# Mutations in a minibinder directed at a bacterial NifU domain protein

The target was a bacterial NIF system FeS cluster assembly NifU C-terminal domain-containing protein.

Target sequence: MQEQVEATIEVIRPALQADGGDIVLHKVNEDTGIIEVELTGACVGCPASSHTLKAGIERIMRDRIDGVTEVINIADDAAAEAIDA

Starting binder sequence: SRLKMLELMHSISKDVIRAFQDMLNEFIAAGEAESPPIQFLKRFLKKERVYHVQLKRAVRREKRKLGLPPQ

This is the structural model for those sequences.
Amino acid sequence: MQEQVEATIEVIRPALQADGGDIVLHKVNEDTGIIEVELTGACVGCPASSHTLKAGIERIMRDRIDGVTEVINIADDAAAEAIDA
Amino acid sequence: SRLKMLELMHSISKDVIRAFQDMLNEFIAAGEAESPPIQFLKRFLKKERVYHVQLKRAVRREKRKLGLPPQ
């Protein structure tokens, strides 16, 4: 799981960096299939663009990598939780 | 190995382009031309297609370096 997740991120990262953004892998939970990433920079300044990117990554990983169930953008979840408090 | 990693990345690149192109087509069909997600997807796909060609060339070069047939 880890190697395929890392390879997928490395395929995607150059296009994000060219657009002023980045993607950072934080955790691969092999028990739950949850992949934690952080989407940063200008490519995620619009919530719709960051949601679209996350959805595409999730679709790819679920299709290619057995056991992957979900991709979480921790920057999005952390920001939403902080505001709600 | 380097060849195995390049072949994996080349295969992933194909699926990345397919998935994001499908998403772009879905947005266009919904009538959302010129929206920020569509503009992002167009820029992303342009870069990914260039990178995909680079990966394909890198696989061919690595096979040639190792004396393997192009496939």

Binding was never measured, and all structures and outcomes described here were computational predictions.

## p.Val16Phe/p.Ala19Met/p.Arg43Gln

This triple variant ranked far worse than the starting binder, which remained the working design. Binder Gln43 lost the salt bridge that arginine had made with target Asp19, although binder Lys47 formed one instead. In the first helix, Phe16 met the same target residues as valine, Ile12 and Ile60, while Met19 extended to target Arg59. Crowding around target Ile60 was a possible cause, but the three effects could not be separated.

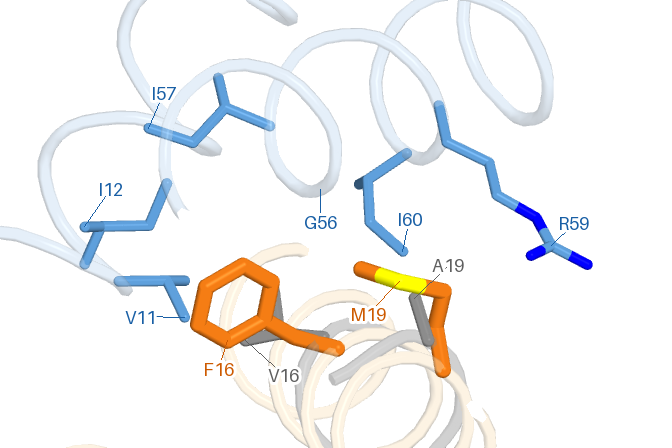
Mutations p.Val16Phe/p.Ala19Met near target Ile12, Arg59 and Ile60, with old side chains gray, new ones orange and target residues blue. These views use one predicted model apiece and draw its polar contacts as dashes; the text goes by what most predictions agree on, which may be fewer bonds.

## p.Lys4Arg/p.Ala19Ile/p.Lys47His

Together these mutations gave a better predicted binder, which became the working design. Binder Arg4 formed a salt bridge with target Glu3, where lysine had lacked a stable partner. Binder Ile19 covered target Arg59 as well as Ile60, and His47 retained lysine's contacts with target Ala15 and Ala18. Either the charge pair or the added packing may have contributed.

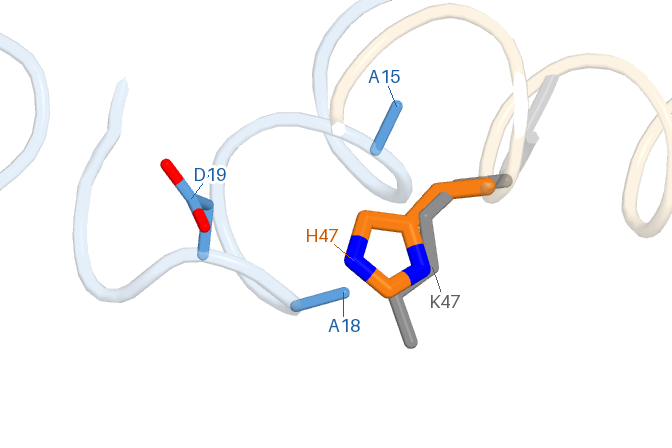
Mutation p.Lys47His beside target Ala15, Ala18 and Asp19.

## p.Glu26Gln/p.Glu48Ala/p.Tyr51Val

The modelled interaction became stronger with these three mutations, and all were carried forward. Binder Gln26 gave up the salt bridge to target Arg59, which passed to binder Asp22. In the second helix, Val51 lay against target Pro14 and Ala15, whereas tyrosine had covered Val11 and Pro14. Binder Ala48 removed a carboxylate from the edge of this nonpolar patch, perhaps lowering the cost of excluding water. Target Asp63 lost both a repulsive neighbour, binder Asp15, and a salt bridge with binder Arg18.

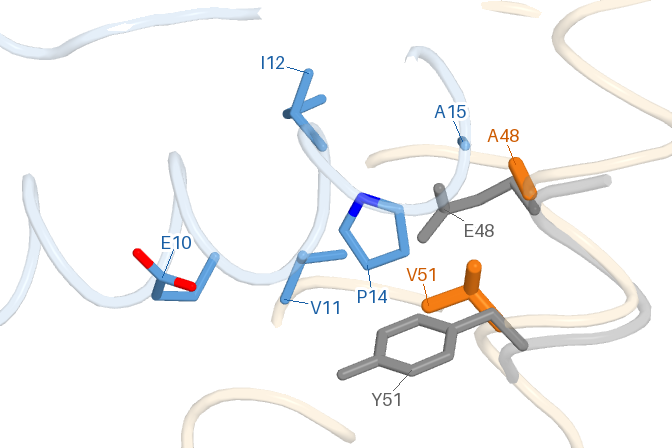
Mutations p.Glu48Ala/p.Tyr51Val facing target Val11, Ile12, Pro14 and Ala15.

## p.Leu8Ile/p.Ile12Trp/p.Val16Phe

This combination was expected to reduce affinity sharply and was discarded. Binder Ile12 had fitted among target Ala7, Thr8, Val11 and Arg64; tryptophan abandoned Ala7 and Val11 for Ile60 and Ile65. Binder Ile8 also lost target Ala7, and Phe16 contacted target Ile60 while binder Phe20 ceased to. Two large rings a helical turn apart may have been too bulky for this closely packed surface.

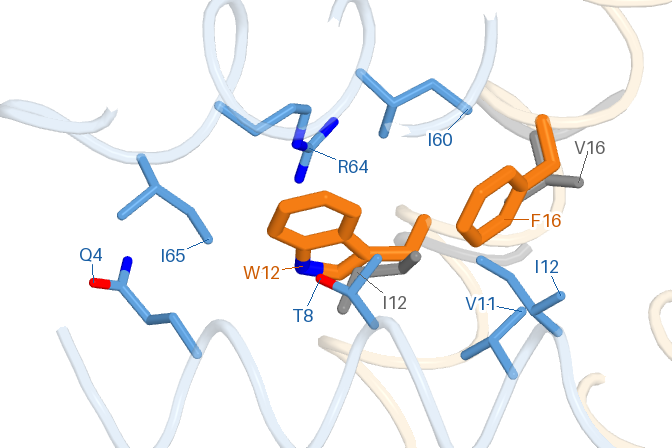
Mutations p.Ile12Trp/p.Val16Phe among target Thr8, Ile12, Ile60, Arg64 and Ile65.

## p.Ile38Gly

On its own, p.Ile38Gly ranked better and entered the working design. Neither residue at this position in the second helix made a persistent contact with the target, so the contacts did not explain the gain. Glycine usually destabilises helices, but removing a branched side chain might have let the binder settle differently.

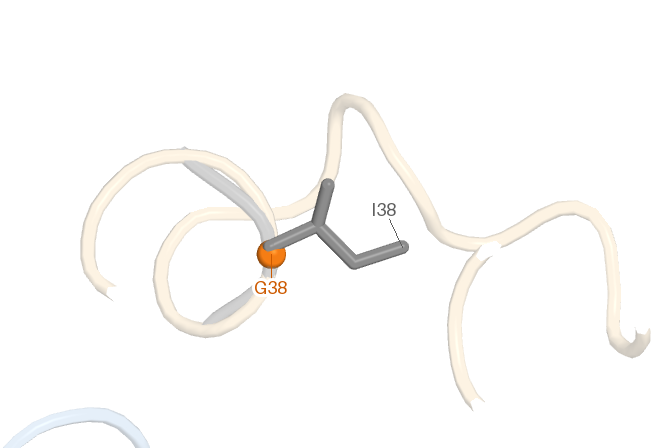
Mutation p.Ile38Gly, with no target residue near enough to be drawn.

## p.Met9Lys/p.Ser11Asp/p.Ile19Ala

These mutations left the ranking essentially unchanged and were not retained. Binder Lys9 preserved methionine's packing against target Glu10 and Val11 and added a salt bridge to Glu10, but Asp11 lost serine's hydrogen bond to target Arg64. Binder Ala19 still reached target Arg59 and Ile60. A gain and a loss may have cancelled, or each may have mattered little.

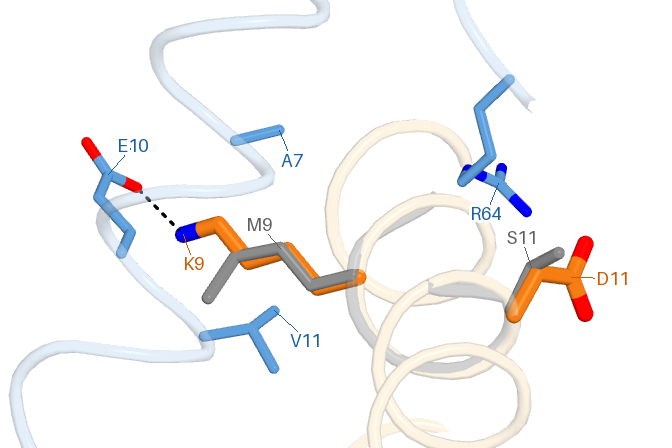
Mutations p.Met9Lys/p.Ser11Asp near target Glu10, Val11 and Arg64.

## p.Ile19Thr

The mutation p.Ile19Thr was expected neither to help nor to hurt, and isoleucine stayed. Threonine maintained the contacts with target Arg59 and Ile60 and added Gly56, while binder Phe44 gained target Leu53. The position therefore appeared not to require a wholly nonpolar side chain.

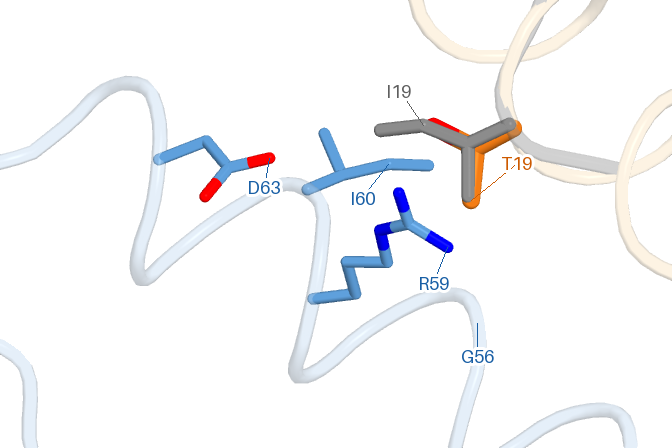
Mutation p.Ile19Thr against target Gly56, Arg59 and Ile60.

## p.Leu8Arg

The p.Leu8Arg variant ranked about level with the working design and was set aside. Like leucine, binder Arg8 rested on target Ala7. It also paired with target Glu3, but binder Arg4 lost that same partner, suggesting that one salt bridge had merely replaced another.

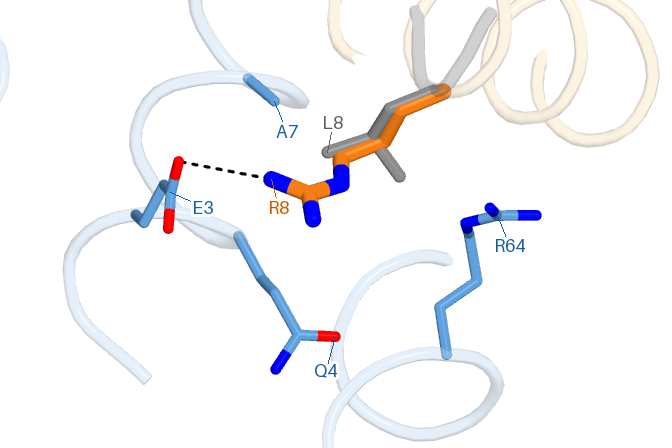
Mutation p.Leu8Arg beside target Glu3 and Ala7.

## p.Leu8Gly/p.Ile19Met/p.Arg43Val

A poorer predicted binder resulted from these mutations, and none was kept. Without a side chain, binder Gly8 lost target Ala7, and nearby Arg4 and Met5 disengaged from target Glu3. Binder Val43 still touched target Asp19 but could not pair with its charge. These losses on both helices probably outweighed any benefit from the new contact between binder Met19 and target Gly56.

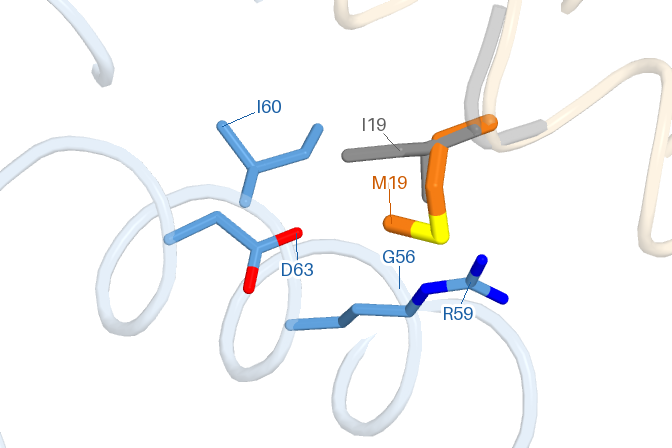
Mutation p.Ile19Met near target Gly56, Arg59 and Ile60.

## p.Ile19Thr/p.Gln39Arg/p.Gln54Glu

Predicted affinity hardly moved with this combination, so the working design stood. Binder Thr19 again added target Gly56 to its contacts, while positions 39 and 54 had no regular target partner before or after mutation. As threonine alone had been neutral, the two new charges seemed to have little net effect.

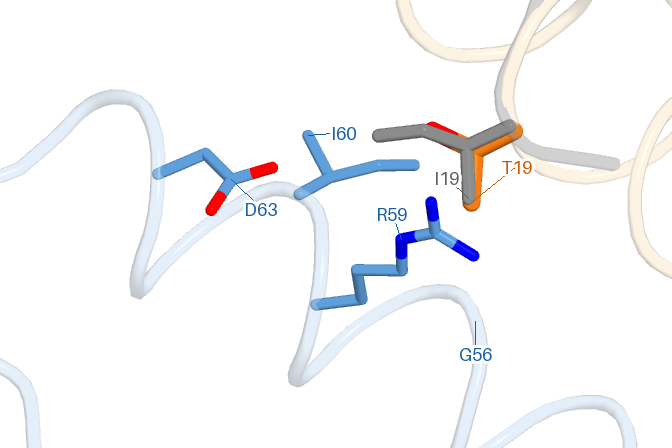
Mutation p.Ile19Thr with target Gly56, Arg59, Ile60 and Asp63.

## p.Val16Leu

With p.Val16Leu, the modelled interaction was about as strong as before, and valine was retained. Leucine reached target Ile12 in addition to Ile60, and binder Leu55 gained target Val11, but binder Phe20 lost target Ile60. The extra carbon apparently redistributed the packing without improving it.

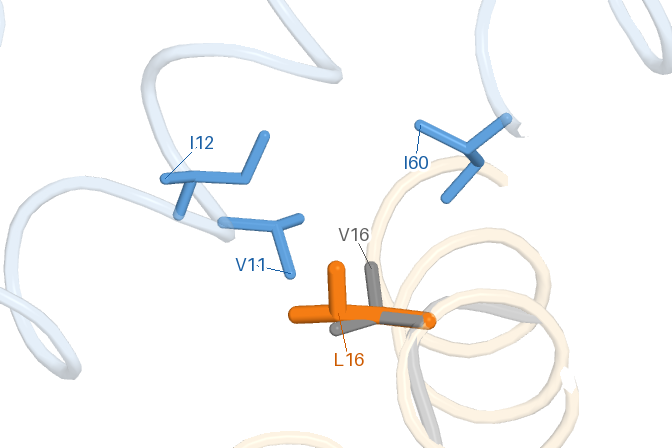
Mutation p.Val16Leu facing target Val11, Ile12 and Ile60.

## p.Ile12Tyr/p.Asp22Tyr/p.Pro37Trp

These three aromatic substitutions were expected to hurt considerably and were rejected. Binder Tyr12 formed a hydrogen bond with target Gln4 but lost Val11, and Tyr22 forfeited the salt bridge to target Arg59. Binder Trp37 spread from target Ala48 onto Ser49 and Thr52, while binder Phe40 lost target Leu16, Ser49 and Leu53. The tryptophan may have displaced Phe40 from its largely hydrophobic site, although it was not tested alone.

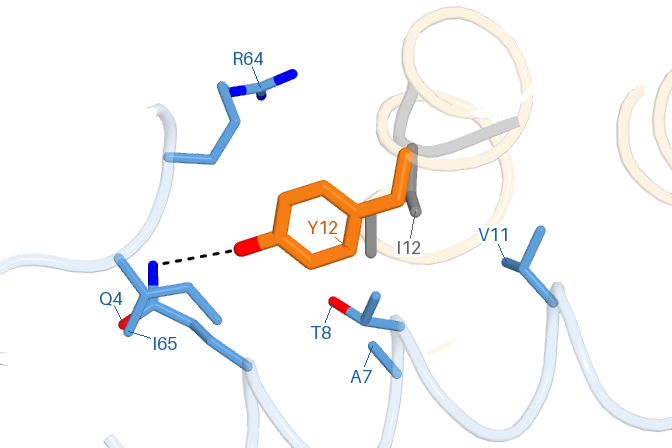
Mutation p.Ile12Tyr among target Gln4, Ala7, Thr8, Val11 and Arg64.

## p.His10Phe/p.Gly38Ala/p.Lys56Arg

This variant was a comparable predicted binder and was not adopted. None of the three positions consistently touched the target with either residue. The tolerance of binder Ala38 suggested that the earlier gain there owed more to removing isoleucine than to any special property of glycine.

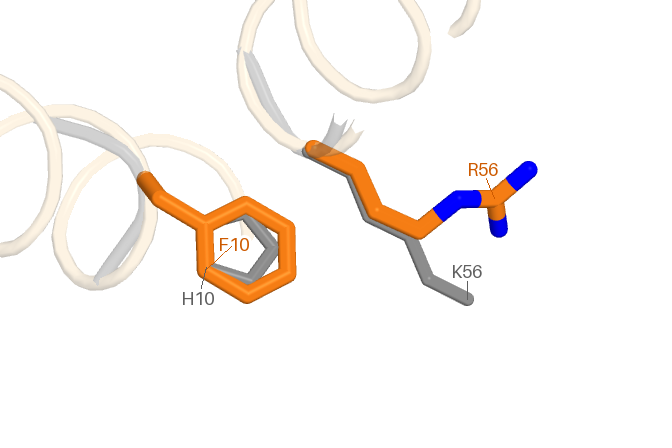
Mutations p.His10Phe/p.Lys56Arg, with no target residue close enough to appear.

## p.Ser11Val/p.Leu41Asn/p.His47Arg

The modelled interaction weakened with these mutations, which were dropped. Binder Val11 lacked the hydroxyl for a hydrogen bond to target Arg64, and polar Asn41 only grazed target Thr52, where leucine had packed. Binder Arg47 gained a hydrogen bond to the backbone of target Ala18 but lost histidine's contact with target Asp19. Since an earlier variant had lost the serine bond without a net penalty, the second-helix mutations were the likelier cause.

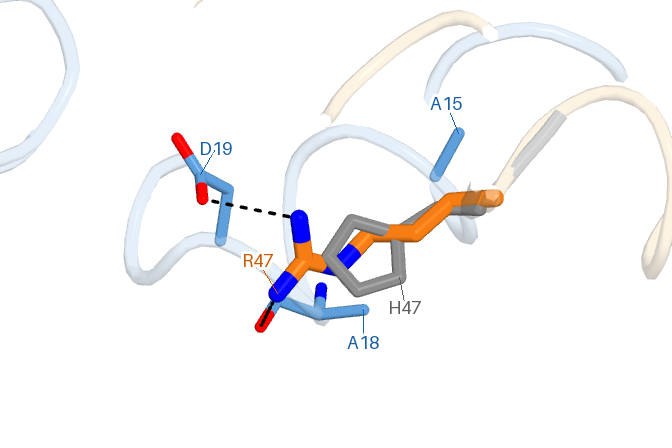
Mutation p.His47Arg beside target Ala15, Ala18 and Asp19.

## p.Met5His/p.Phe27Asn/p.Phe44Ser

This set ranked far worse and was not carried forward. Binder Phe44 had covered target Ile12, Ala15 and Leu16, whereas serine only brushed Ala15. Binder Phe20 and Phe40 also lost target Leu53 and Leu16, respectively. Binder His5 exchanged packing on target Glu3 for a hydrogen bond to Glu10, and Asn27 lost a marginal contact with target Thr52. Disruption of the hydrophobic centre was the most plausible explanation, though no variant isolated it.

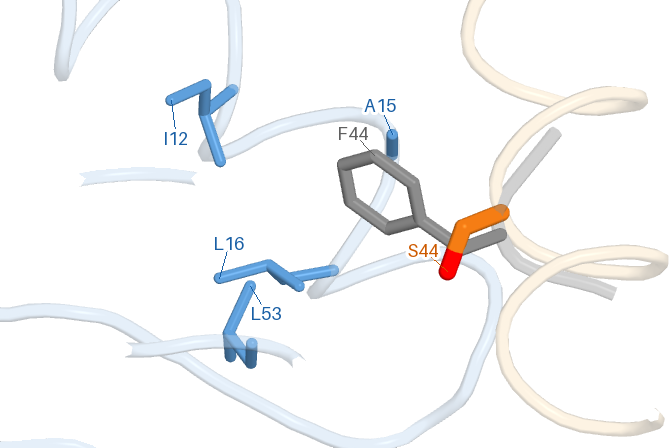
Mutation p.Phe44Ser facing target Ile12, Ala15, Leu16 and Leu53.

## p.His10Phe/p.Gln26Glu/p.Glu32Gln

No appreciable change in affinity was expected from these mutations, and the working design was kept. Binder Glu26 regained its salt bridge with target Arg59 as binder Asp22 lost its own, apparently an even exchange. Binder Asp15 again approached the like charge of target Asp63, while binder Phe10 and the loop residue Gln32 made no lasting target contact.

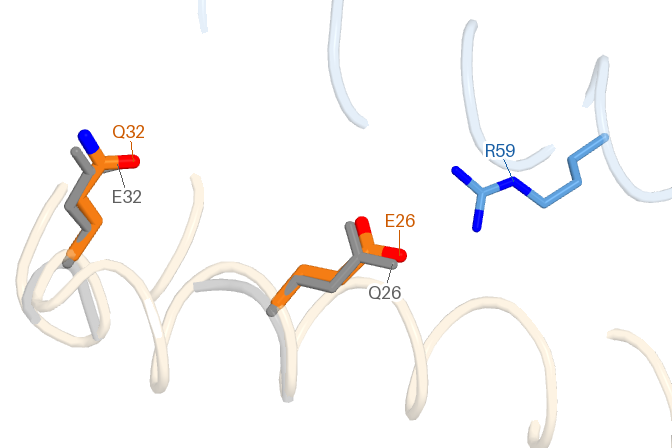
Mutations p.Gln26Glu/p.Glu32Gln, shown with target Arg59.

## The final design and the target's preferences

The best design overall carried p.Lys4Arg/p.Ala19Ile/p.Glu26Gln/p.Ile38Gly/p.Lys47His/p.Glu48Ala/p.Tyr51Val. It ranked far better than the starting binder, and its interface was predicted with confidence.

Final sequence: SRLRMLELMHSISKDVIRIFQDMLNQFIAAGEAESPPGQFLKRFLKHARVVHVQLKRAVRREKRKLGLPPQ

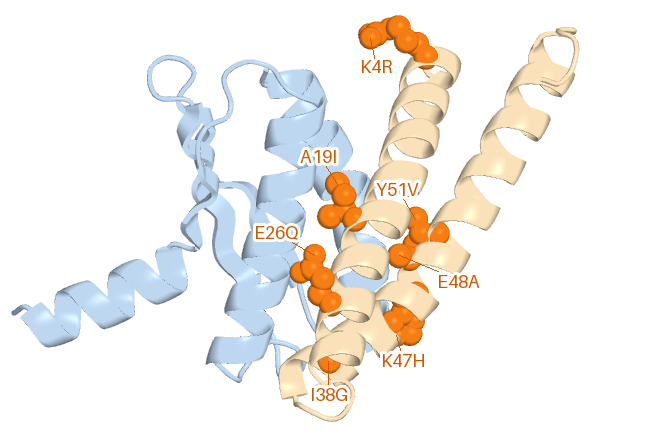
The final complex, with the target pale blue, the binder pale orange and side chains that differ from the start as orange spheres.

The predictions favored a hydrophobic centre in which binder Phe20, Phe40 and Phe44 covered target Ile12, Leu16, Leu53 and Ile60, flanked by binder Met23 and Leu41 on target Thr52. Medium-sized aliphatic side chains suited binder positions 12 and 16, while position 19 accepted isoleucine, threonine or alanine. Small residues were favored at binder position 38 and, on the evidence of a combined variant, at 48 and 51.

Around this centre, the predictions favored complementary charges: binder Arg4 and Arg43 opposite target Glu3 and Asp19, and binder Asp15 and Asp22 opposite target Arg64 and Arg59. Offering target Glu3 or Arg59 a second partner only moved the salt bridge. The changes to avoid, all inferred from combined mutations, were aromatic bulk at binder positions 12, 16 and 37, small or polar replacements for Leu41 and Phe44, and loss of the positive charge at position 43.